A phenylalanine lies among leucine, isoleucine and alanine side chains on a helical face of our target, an HPt domain-containing protein from Zhouia. That face is where we find our binder, a nanobody. Every structure and effect that follows is the expectation of a structure prediction model, and real binding may differ.

The target sequence, which may be one domain of the protein, is: MKYQLDKLNELAAGDQEFIETIVAAFLEEVPGDLNSLKEAIAQEDFDAIYQYAHKLKPNLDLLGMEYAKNSILTIEKEAKGDQNIELIKSLIPDAVVYVDETILELKKDFQL

The starting nanobody is: EVQLVESGGGLVQAGGSLRLSCVASGIISSNNLQAWYRQPPGNERDWVATIFREMIAYADSVKGRFTVSRDNAKNTLYLQMNSLEPEDTATYYCWDFARDIWGQGTLVTVSS

Predicted starting complex, target first:
Amino acid sequence: MKYQLDKLNELAAGDQEFIETIVAAFLEEVPGDLNSLKEAIAQEDFDAIYQYAHKLKPNLDLLGMEYAKNSILTIEKEAKGDQNIELIKSLIPDAVVYVDETILELKKDFQL
Amino acid sequence: EVQLVESGGGLVQAGGSLRLSCVASGIISSNNLQAWYRQPPGNERDWVATIFREMIAYADSVKGRFTVSRDNAKNTLYLQMNSLEPEDTATYYCWDFARDIWGQGTLVTVSS
């Protein structure tokens, strides 16, 4: 599973140091937010599910992580709407794997 | 709860200058990634500039004419626009990456 730098390159105007700084911030924040989302789902805390899904969404979008982004968008919508916990629980495992593998790849590619 | 409010737009002659402000109504992280976008009438929203910490990137179309700055004590992001051209006519939006929120926009009209 790979990330895409197209949006990040636009936002940084192709500046490699700028890109690396943003990636480092992603790696610092996303693992914690993802763990908090998983815990919120286990507790069926829909307000927390919404908040962490909402917080994760732009990070995933920025790095072109479309599969995980689409899963997180659905989770966010459900938490605020119908609160279909079974759907939320069905989406999270593959999204977590995707994000965790992407984090490892980013750490390797950017030597962080 | 954080809201972003843009101001400073208006009608200006080509070659003129305007300074836009984006005020956040809540606490903003000092590491926050923020951006200016603009939407010309009848067109899609275009990226203008990004600020992260002390690093700033500009779209090629505005380099040398626009300057971004931030006053963290006032929770305010600025866009200084010089040497304005009719093609700069647009509604200008600020965007906060961490919260994925947009302001309501401020209209800039550059007359020839």

We number straight along each chain, without an antibody numbering scheme. The phenylalanine is the target's F18, and the binder covers it with F52, M55 and A57 from CDR2. The binder's T50 hydrogen-bonds to the backbone of target L11, its framework W47 rests on target E10, L11 and A13, and its L33 meets target I22. From CDR3, F97 reaches target P58, N59 and L62. Each round mutates the running best, which for now is this design.

## Round 1: Y58A

The Y58A variant is predicted to be the weaker binder. The binder's Y58, in CDR2, only grazes target A13, and alanine makes no lasting contact. So small a loss hardly explains the result, though the ring may help support its own loop. We keep the starting design.

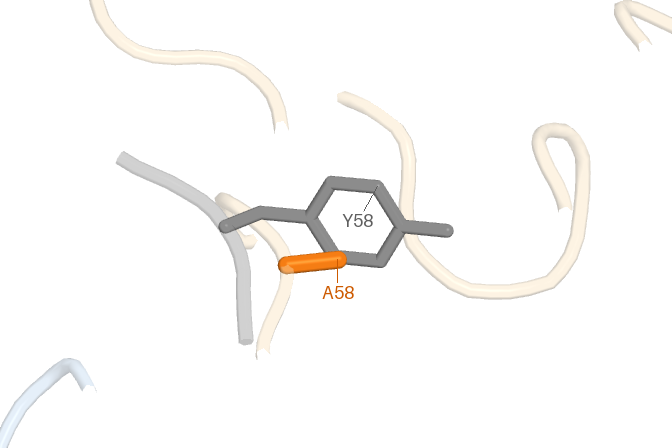
Binder mutation Y58A, with no target residue near enough to draw; close-ups show old side chains in gray, new ones in orange and target residues in blue. Throughout, dashed lines are the polar contacts of just the one model drawn; the text counts only contacts that most of the models share.

## Round 2: I56V, A57D, D100S

Carrying I56V, A57D and D100S, the binder is impaired in predicted binding. Its position 56 still skims target F18, and position 100 loses a faint touch on target K57. The binder's new D57 keeps alanine's contacts with target A12 and F18, but brings a negative charge close to target D15. That repulsion is a plausible cause, though the mutations arrive together. We discard all three.

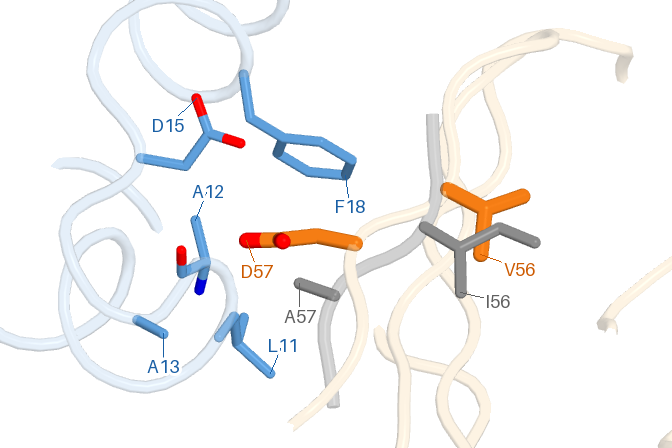
A57D and I56V, with target L11, A12, A13, D15 and F18.

## Round 3: T50E, A57T, D100Y

The predicted effect of T50E, A57T and D100Y is that binding gets much weaker. The model cannot place this variant reliably, so we have only the old contacts to reason from. The binder's T50 and A57 are small residues against target L11, A12 and F18, and a charged glutamate may be hard to accommodate there. None is kept.

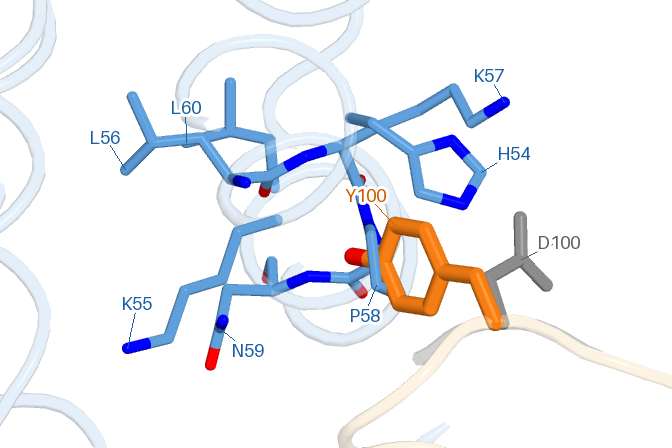
D100Y, overlaid on the earlier pose, with target residues H54 through L60.

## Round 4: F52L, I56R, F97W

Following F52L, I56R and F97W, predicted affinity falls sharply, and no dependable pose emerges. Leucine removes the binder's ring from target F18, T21 and I22, while tryptophan enlarges the one against target P58, N59 and L62. Arginine adds charge at the fringe. Any of these could contribute, and we drop the set.

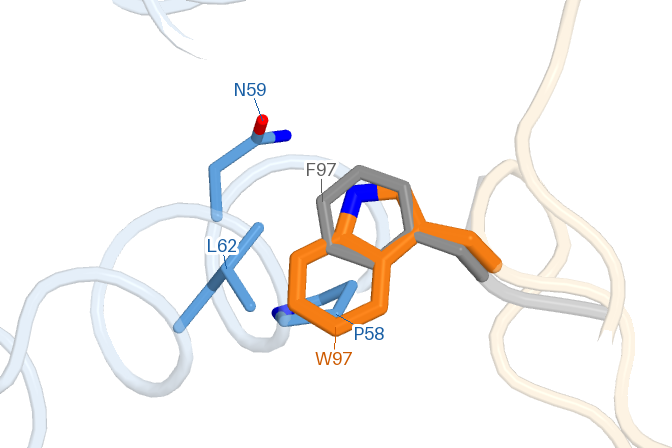
F97W, overlaid on the earlier pose, with target P58, N59 and L62.

## Round 5: R53K, F97Y

In this binder, R53K and F97Y reduce predicted binding. Both look conservative: lysine keeps the charge of the arginine lying on target T21, and tyrosine adds only a hydroxyl to the ring near target L62. Yet the pose becomes uncertain, leaving no new contacts to tell us why. The running best stands.

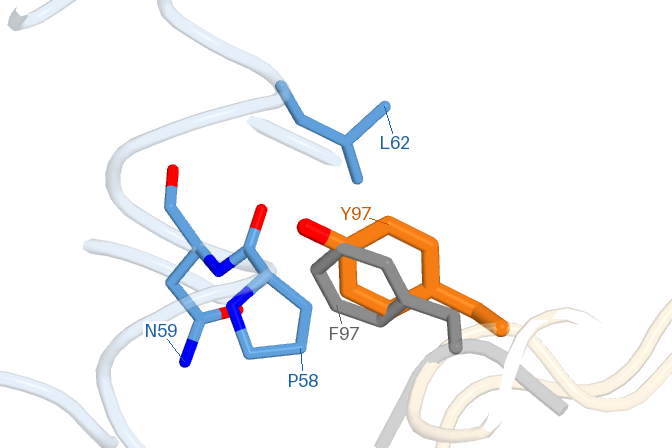
F97Y, with target P58, N59 and L62.

## Round 6: I56Y

Built from the running best, the I56Y variant is computed to be the stronger binder. Isoleucine and tyrosine alike only brush target F18, so the contacts do not explain the gain. An effect on the shape of the binder's CDR2 is possible. We carry Y56 forward.

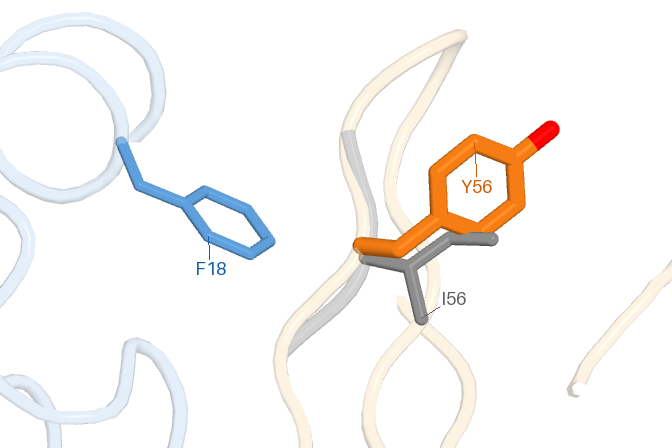
I56Y, with target F18.

## Round 7: A57F, F97M

With A57F and F97M, the binder is severely impaired in modelled binding. Its F57 extends to target D15, its M97 loses target N59, and its L33 and W47 pick up contacts around target L11, A12 and F18. Notice that extra contact need not mean a better fit. A ring may simply be too bulky where alanine sits, although methionine could share the blame. Neither stays.

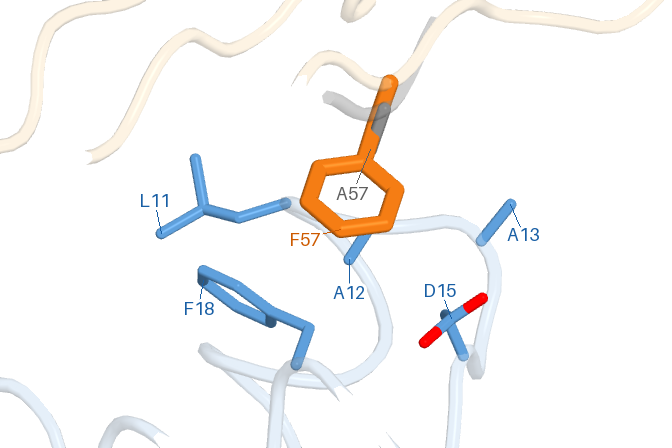
A57F, with target L11, A12, A13, D15 and F18.

## Round 8: S30D, M55R, F97N

The expected effect of S30D, M55R and F97N is that binding gets stronger. The binder's R55 preserves methionine's packing on target E17, F18 and T21, and adds a salt bridge to E17 and a hydrogen bond to T21. Arginine suits such a spot, with a hydrocarbon stem to lie on the surface and a charged tip to pair with the acid.

Meanwhile, the binder's N97 packs only against target L62, and its D30 stays clear of the target. R55 is the most persuasive explanation, but it is never tested alone. All three join the running best.

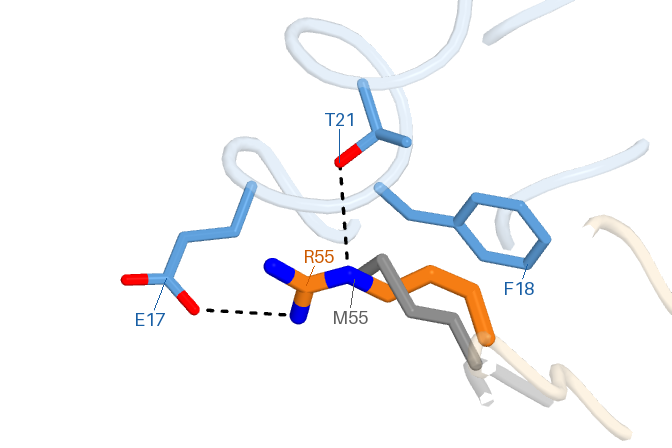
M55R, with target E17, F18 and T21.

## Round 9: L33V, T50V, Y56F

After L33V, T50V and Y56F, computed affinity drops steeply. Valine is about the size of threonine but has no hydroxyl, and the binder's position 50 loses its hydrogen bond to target L11. The shorter V33 lets go of target L62, and F56 grazes target T21 instead of F18.

The whole pose shifts, and the binder's W47 gives up its packing on target E10, L11 and A13. New backbone hydrogen bonds from binder Y37 and W47 apparently do not compensate. This suggests that T50 helps hold the binder in register. We keep the previous design.

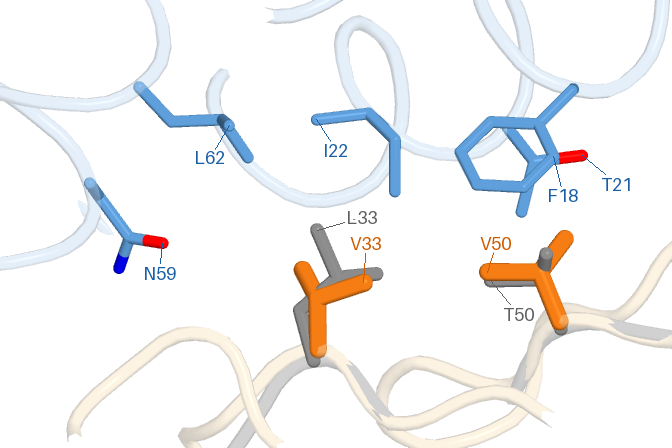
T50V and L33V, with the old binder overlaid on the new pose, beside target F18, T21, I22, N59 and L62.

## Round 10: L33F, F52Y, R53H

Together, L33F, F52Y and R53H greatly reduce predicted binding and leave the pose unresolved. In the running best, the binder's L33 and F52 both press on target I22, so enlarging both may crowd the interface. Histidine would probably also forfeit the salt bridge that binder R53 now makes with target E28. These are set aside.

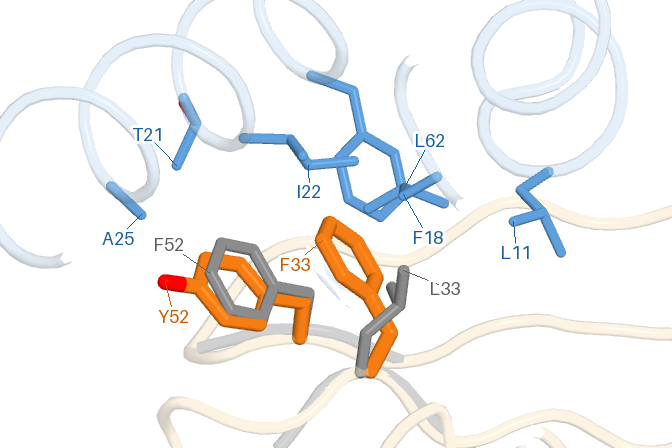
F52Y and L33F, overlaid on the earlier pose, with target L11, F18, T21, I22, A25 and L62.

## Round 11: R53I, Y58E, R99G

The variant with R53I, Y58E and R99G is expected to be the weaker binder. Its I53 trades the salt bridge to target E28 for a light touch on T21. Its E58 grazes target A13 as tyrosine does, and position 99 has no stable contact either way. The lost bridge is the visible change, but losing the tyrosine or loosening CDR3 with glycine could matter just as much. Nothing carries over.

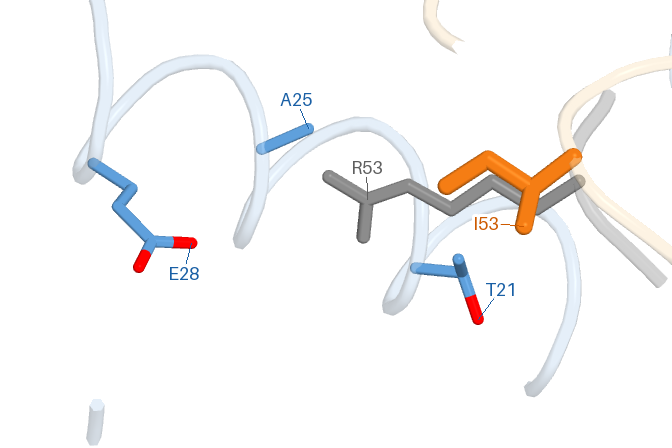
R53I, with target T21, A25 and E28.

## Round 12: A35I, N97V

Carrying A35I and N97V, the binder fares far worse in predicted binding. Its V97 meets target L62 much as asparagine does. Its I35, in CDR1, now packs against target L11, while binder T50 and W95 lose their packing on that same leucine. The larger side chain seems to displace its neighbors, and we reject the pair.

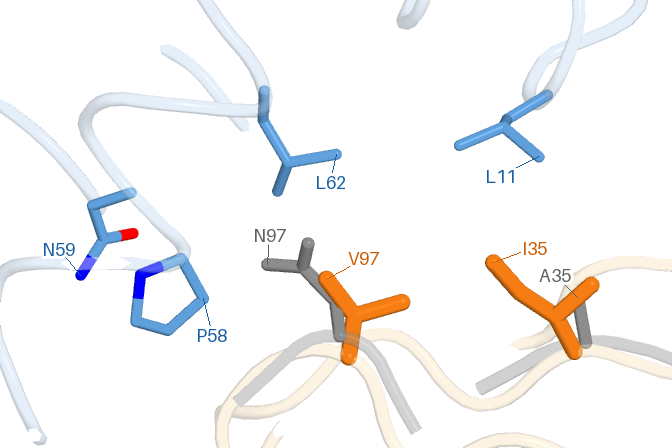
N97V and A35I, with target L11, P58, N59 and L62.

## Round 13: T50D, Y56L, A57Y

The predicted effect of T50D, Y56L and A57Y is that binding gets much weaker, and no trustworthy pose is found. The binder's position 56 is peripheral, but aspartate at 50 would put a charge against target L11 and F18, and tyrosine at 57 would need room beside target A12. Both echo earlier suspicions without isolating a cause. The running best is unchanged.

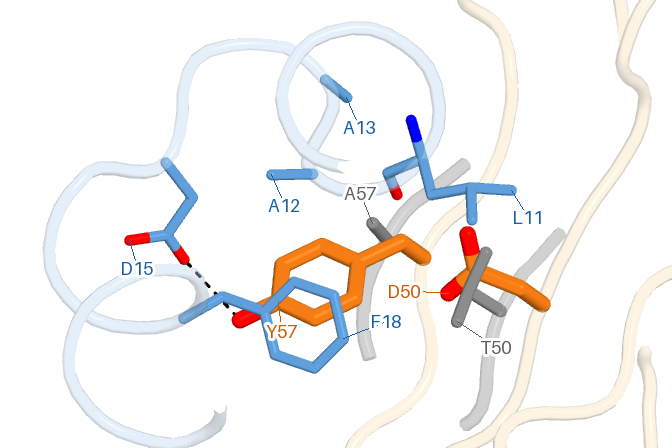
A57Y and T50D, with target L11, A12, A13, D15 and F18.

## Round 14: Q34M, Y56T

Following Q34M and Y56T, predicted affinity increases. The binder's position 34, in CDR1, has no lasting target contact before or after, and its T56 skims target F18 just as tyrosine does. The contacts offer no explanation, and the benefit may lie within the nanobody itself. We carry both forward.

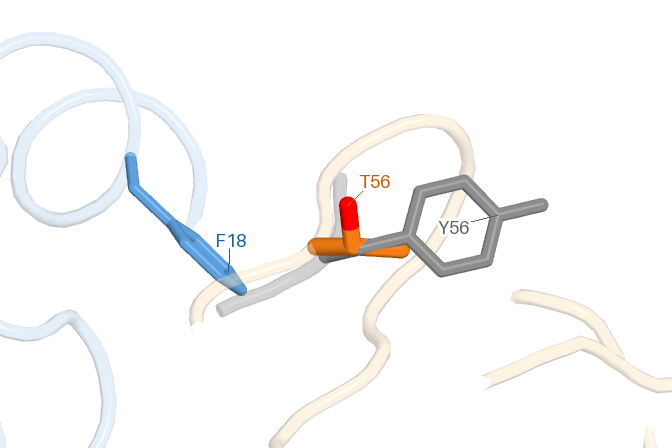
Y56T, with target F18.

## Round 15: F52G

In this binder, F52G drastically reduces computed binding. The binder's F52 spans target F18, T21, I22 and A25, and without its side chain the model finds no convincing pose. Here a single mutation lets us assign the loss, which probably reflects both missing hydrophobic packing and a floppier loop. F52 stays.

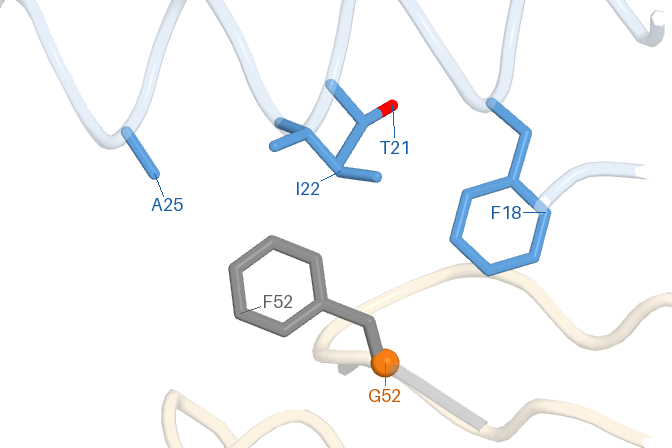
F52G, overlaid on the earlier pose, with target F18, T21, I22 and A25.

## Round 16: F52I

The F52I variant is predicted to be a far weaker binder than the running best. Isoleucine still reaches target F18 and I22, but misses T21 and A25. The binder also loses the hydrogen bond from its R55 to target T21, and the packing of its W47 on target E10. Hydrophobicity alone appears insufficient, and the breadth of the flat ring seems to matter. Again we keep F52.

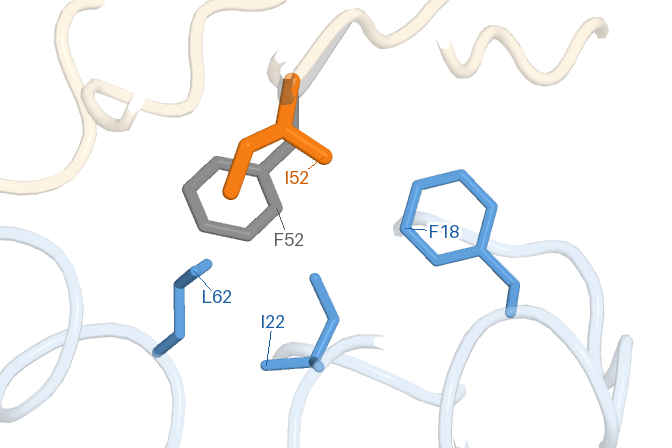
F52I, with the old binder overlaid on the new pose, beside target F18, I22 and L62.

## Round 17: S29T, R53Q, A98R

Carrying S29T, R53Q and A98R, the binder is improved in predicted binding. Its Q53 gives up arginine's salt bridges, by now to both target E28 and E29, and only brushes target T21 and A25. But the binder's R98, replacing an alanine that grazes target P58, forms its own bridge to E29, despite the nearby positive charge of target K55. The binder's T29 makes no steady contact.

Perhaps this acidic edge is better reached from CDR3. At any rate, the bridges from R53 are dispensable in this combination. All three mutations are kept.

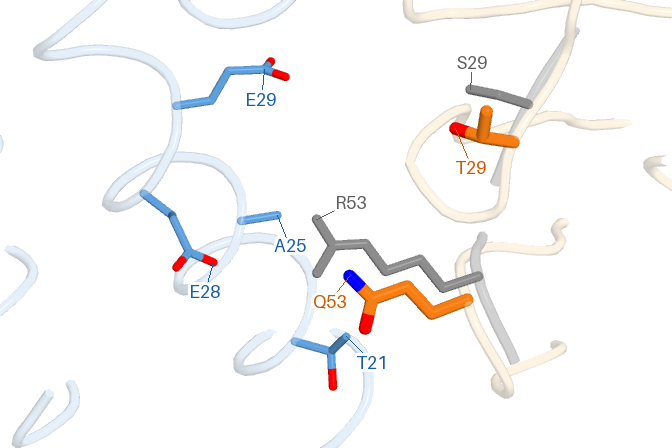
R53Q and S29T, with target T21, A25, E28 and E29.

## Round 18: T50N, R55Q, R99S

The expected effect of T50N, R55Q and R99S is that binding gets far weaker, and the pose is no longer reliable. Glutamine cannot form the binder's salt bridge to target E17, and asparagine, though polar, may not reproduce threonine's fit against target L11. The binder's R99 only skims target H54, so the other two are likelier causes. We keep none.

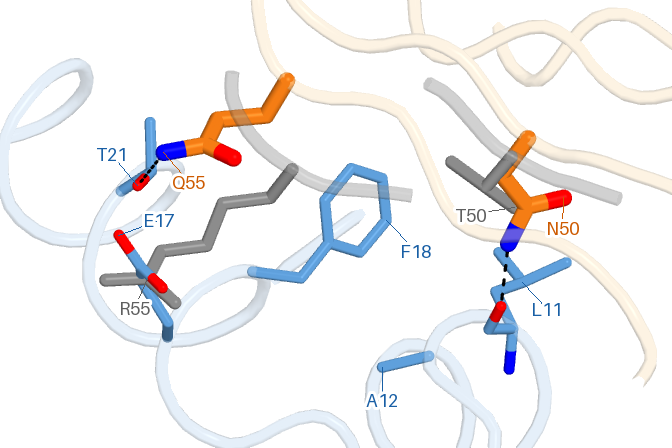
R55Q and T50N, with target L11, A12, E17, F18 and T21.

## Round 19: Y58D, N97K

With Y58D and N97K, modelled affinity decreases. The binder's K97 packs on target P58 and L62, which asparagine by now only grazes, and hydrogen-bonds to target N59. Binder R99 gains a backbone hydrogen bond to target H54, and binder D100 a salt bridge to target K57.

Against these gains, the binder's W95 loses target L11. Its D58 still brushes target A13, but the tyrosine is gone, and removing that alone is unfavorable in round 1. Either loss might outweigh the new bonds, and we discard both mutations.

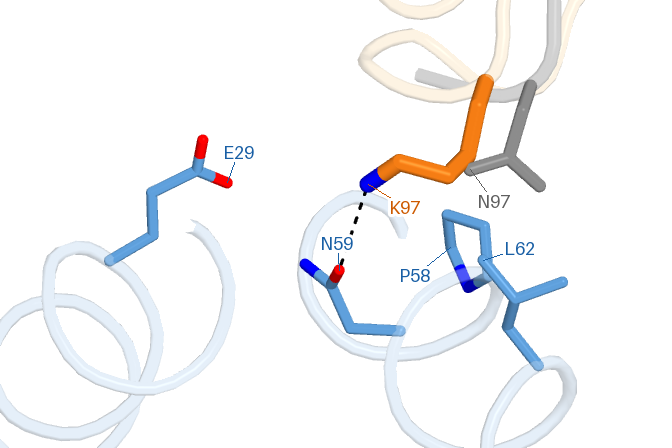
N97K, with target E29, P58, N59 and L62.

## What this target wants

The overall best is the design from round 17. It carries S29T, S30D, Q34M, R53Q, M55R, I56T, F97N and A98R, and is predicted to bind far better than the start, with a confidently modelled interface.

Its sequence is: EVQLVESGGGLVQAGGSLRLSCVASGIITDNNLMAWYRQPPGNERDWVATIFQERTAYADSVKGRFTVSRDNAKNTLYLQMNSLEPEDTATYYCWDNRRDIWGQGTLVTVSS

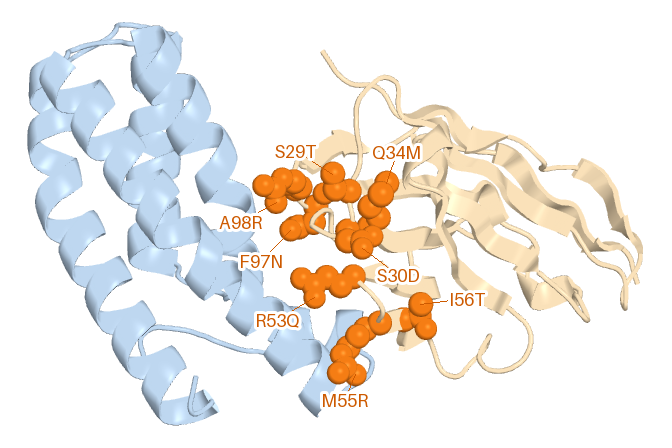
The final complex, with the target in pale blue, the binder in pale orange and side chains that differ from the start as orange spheres.

The predictions favor a closely fitted hydrophobic center. The clearest requirement is the binder's phenylalanine at 52, spread across target F18, T21, I22 and A25, with L33 alongside on I22. Around target L11, they favor the binder's W47 and W95, and a threonine at 50 that both packs and hydrogen-bonds to the backbone. Alanine is preferred at binder positions 35 and 57, though the evidence there, as at 33 and 50, comes from combined mutations.

At the rim, the favored design uses arginines at binder positions 55 and 98 to pair with target E17 and E29. It retains Y58 despite little direct contact, and needs no large side chain at 56 or 97.

The predictions argue against shrinking the ring at 52, putting acids at binder positions 50 or 57, and adding bulk near target L11 and A12. They also caution against gaining peripheral bonds at the expense of packing on target L11 and F18.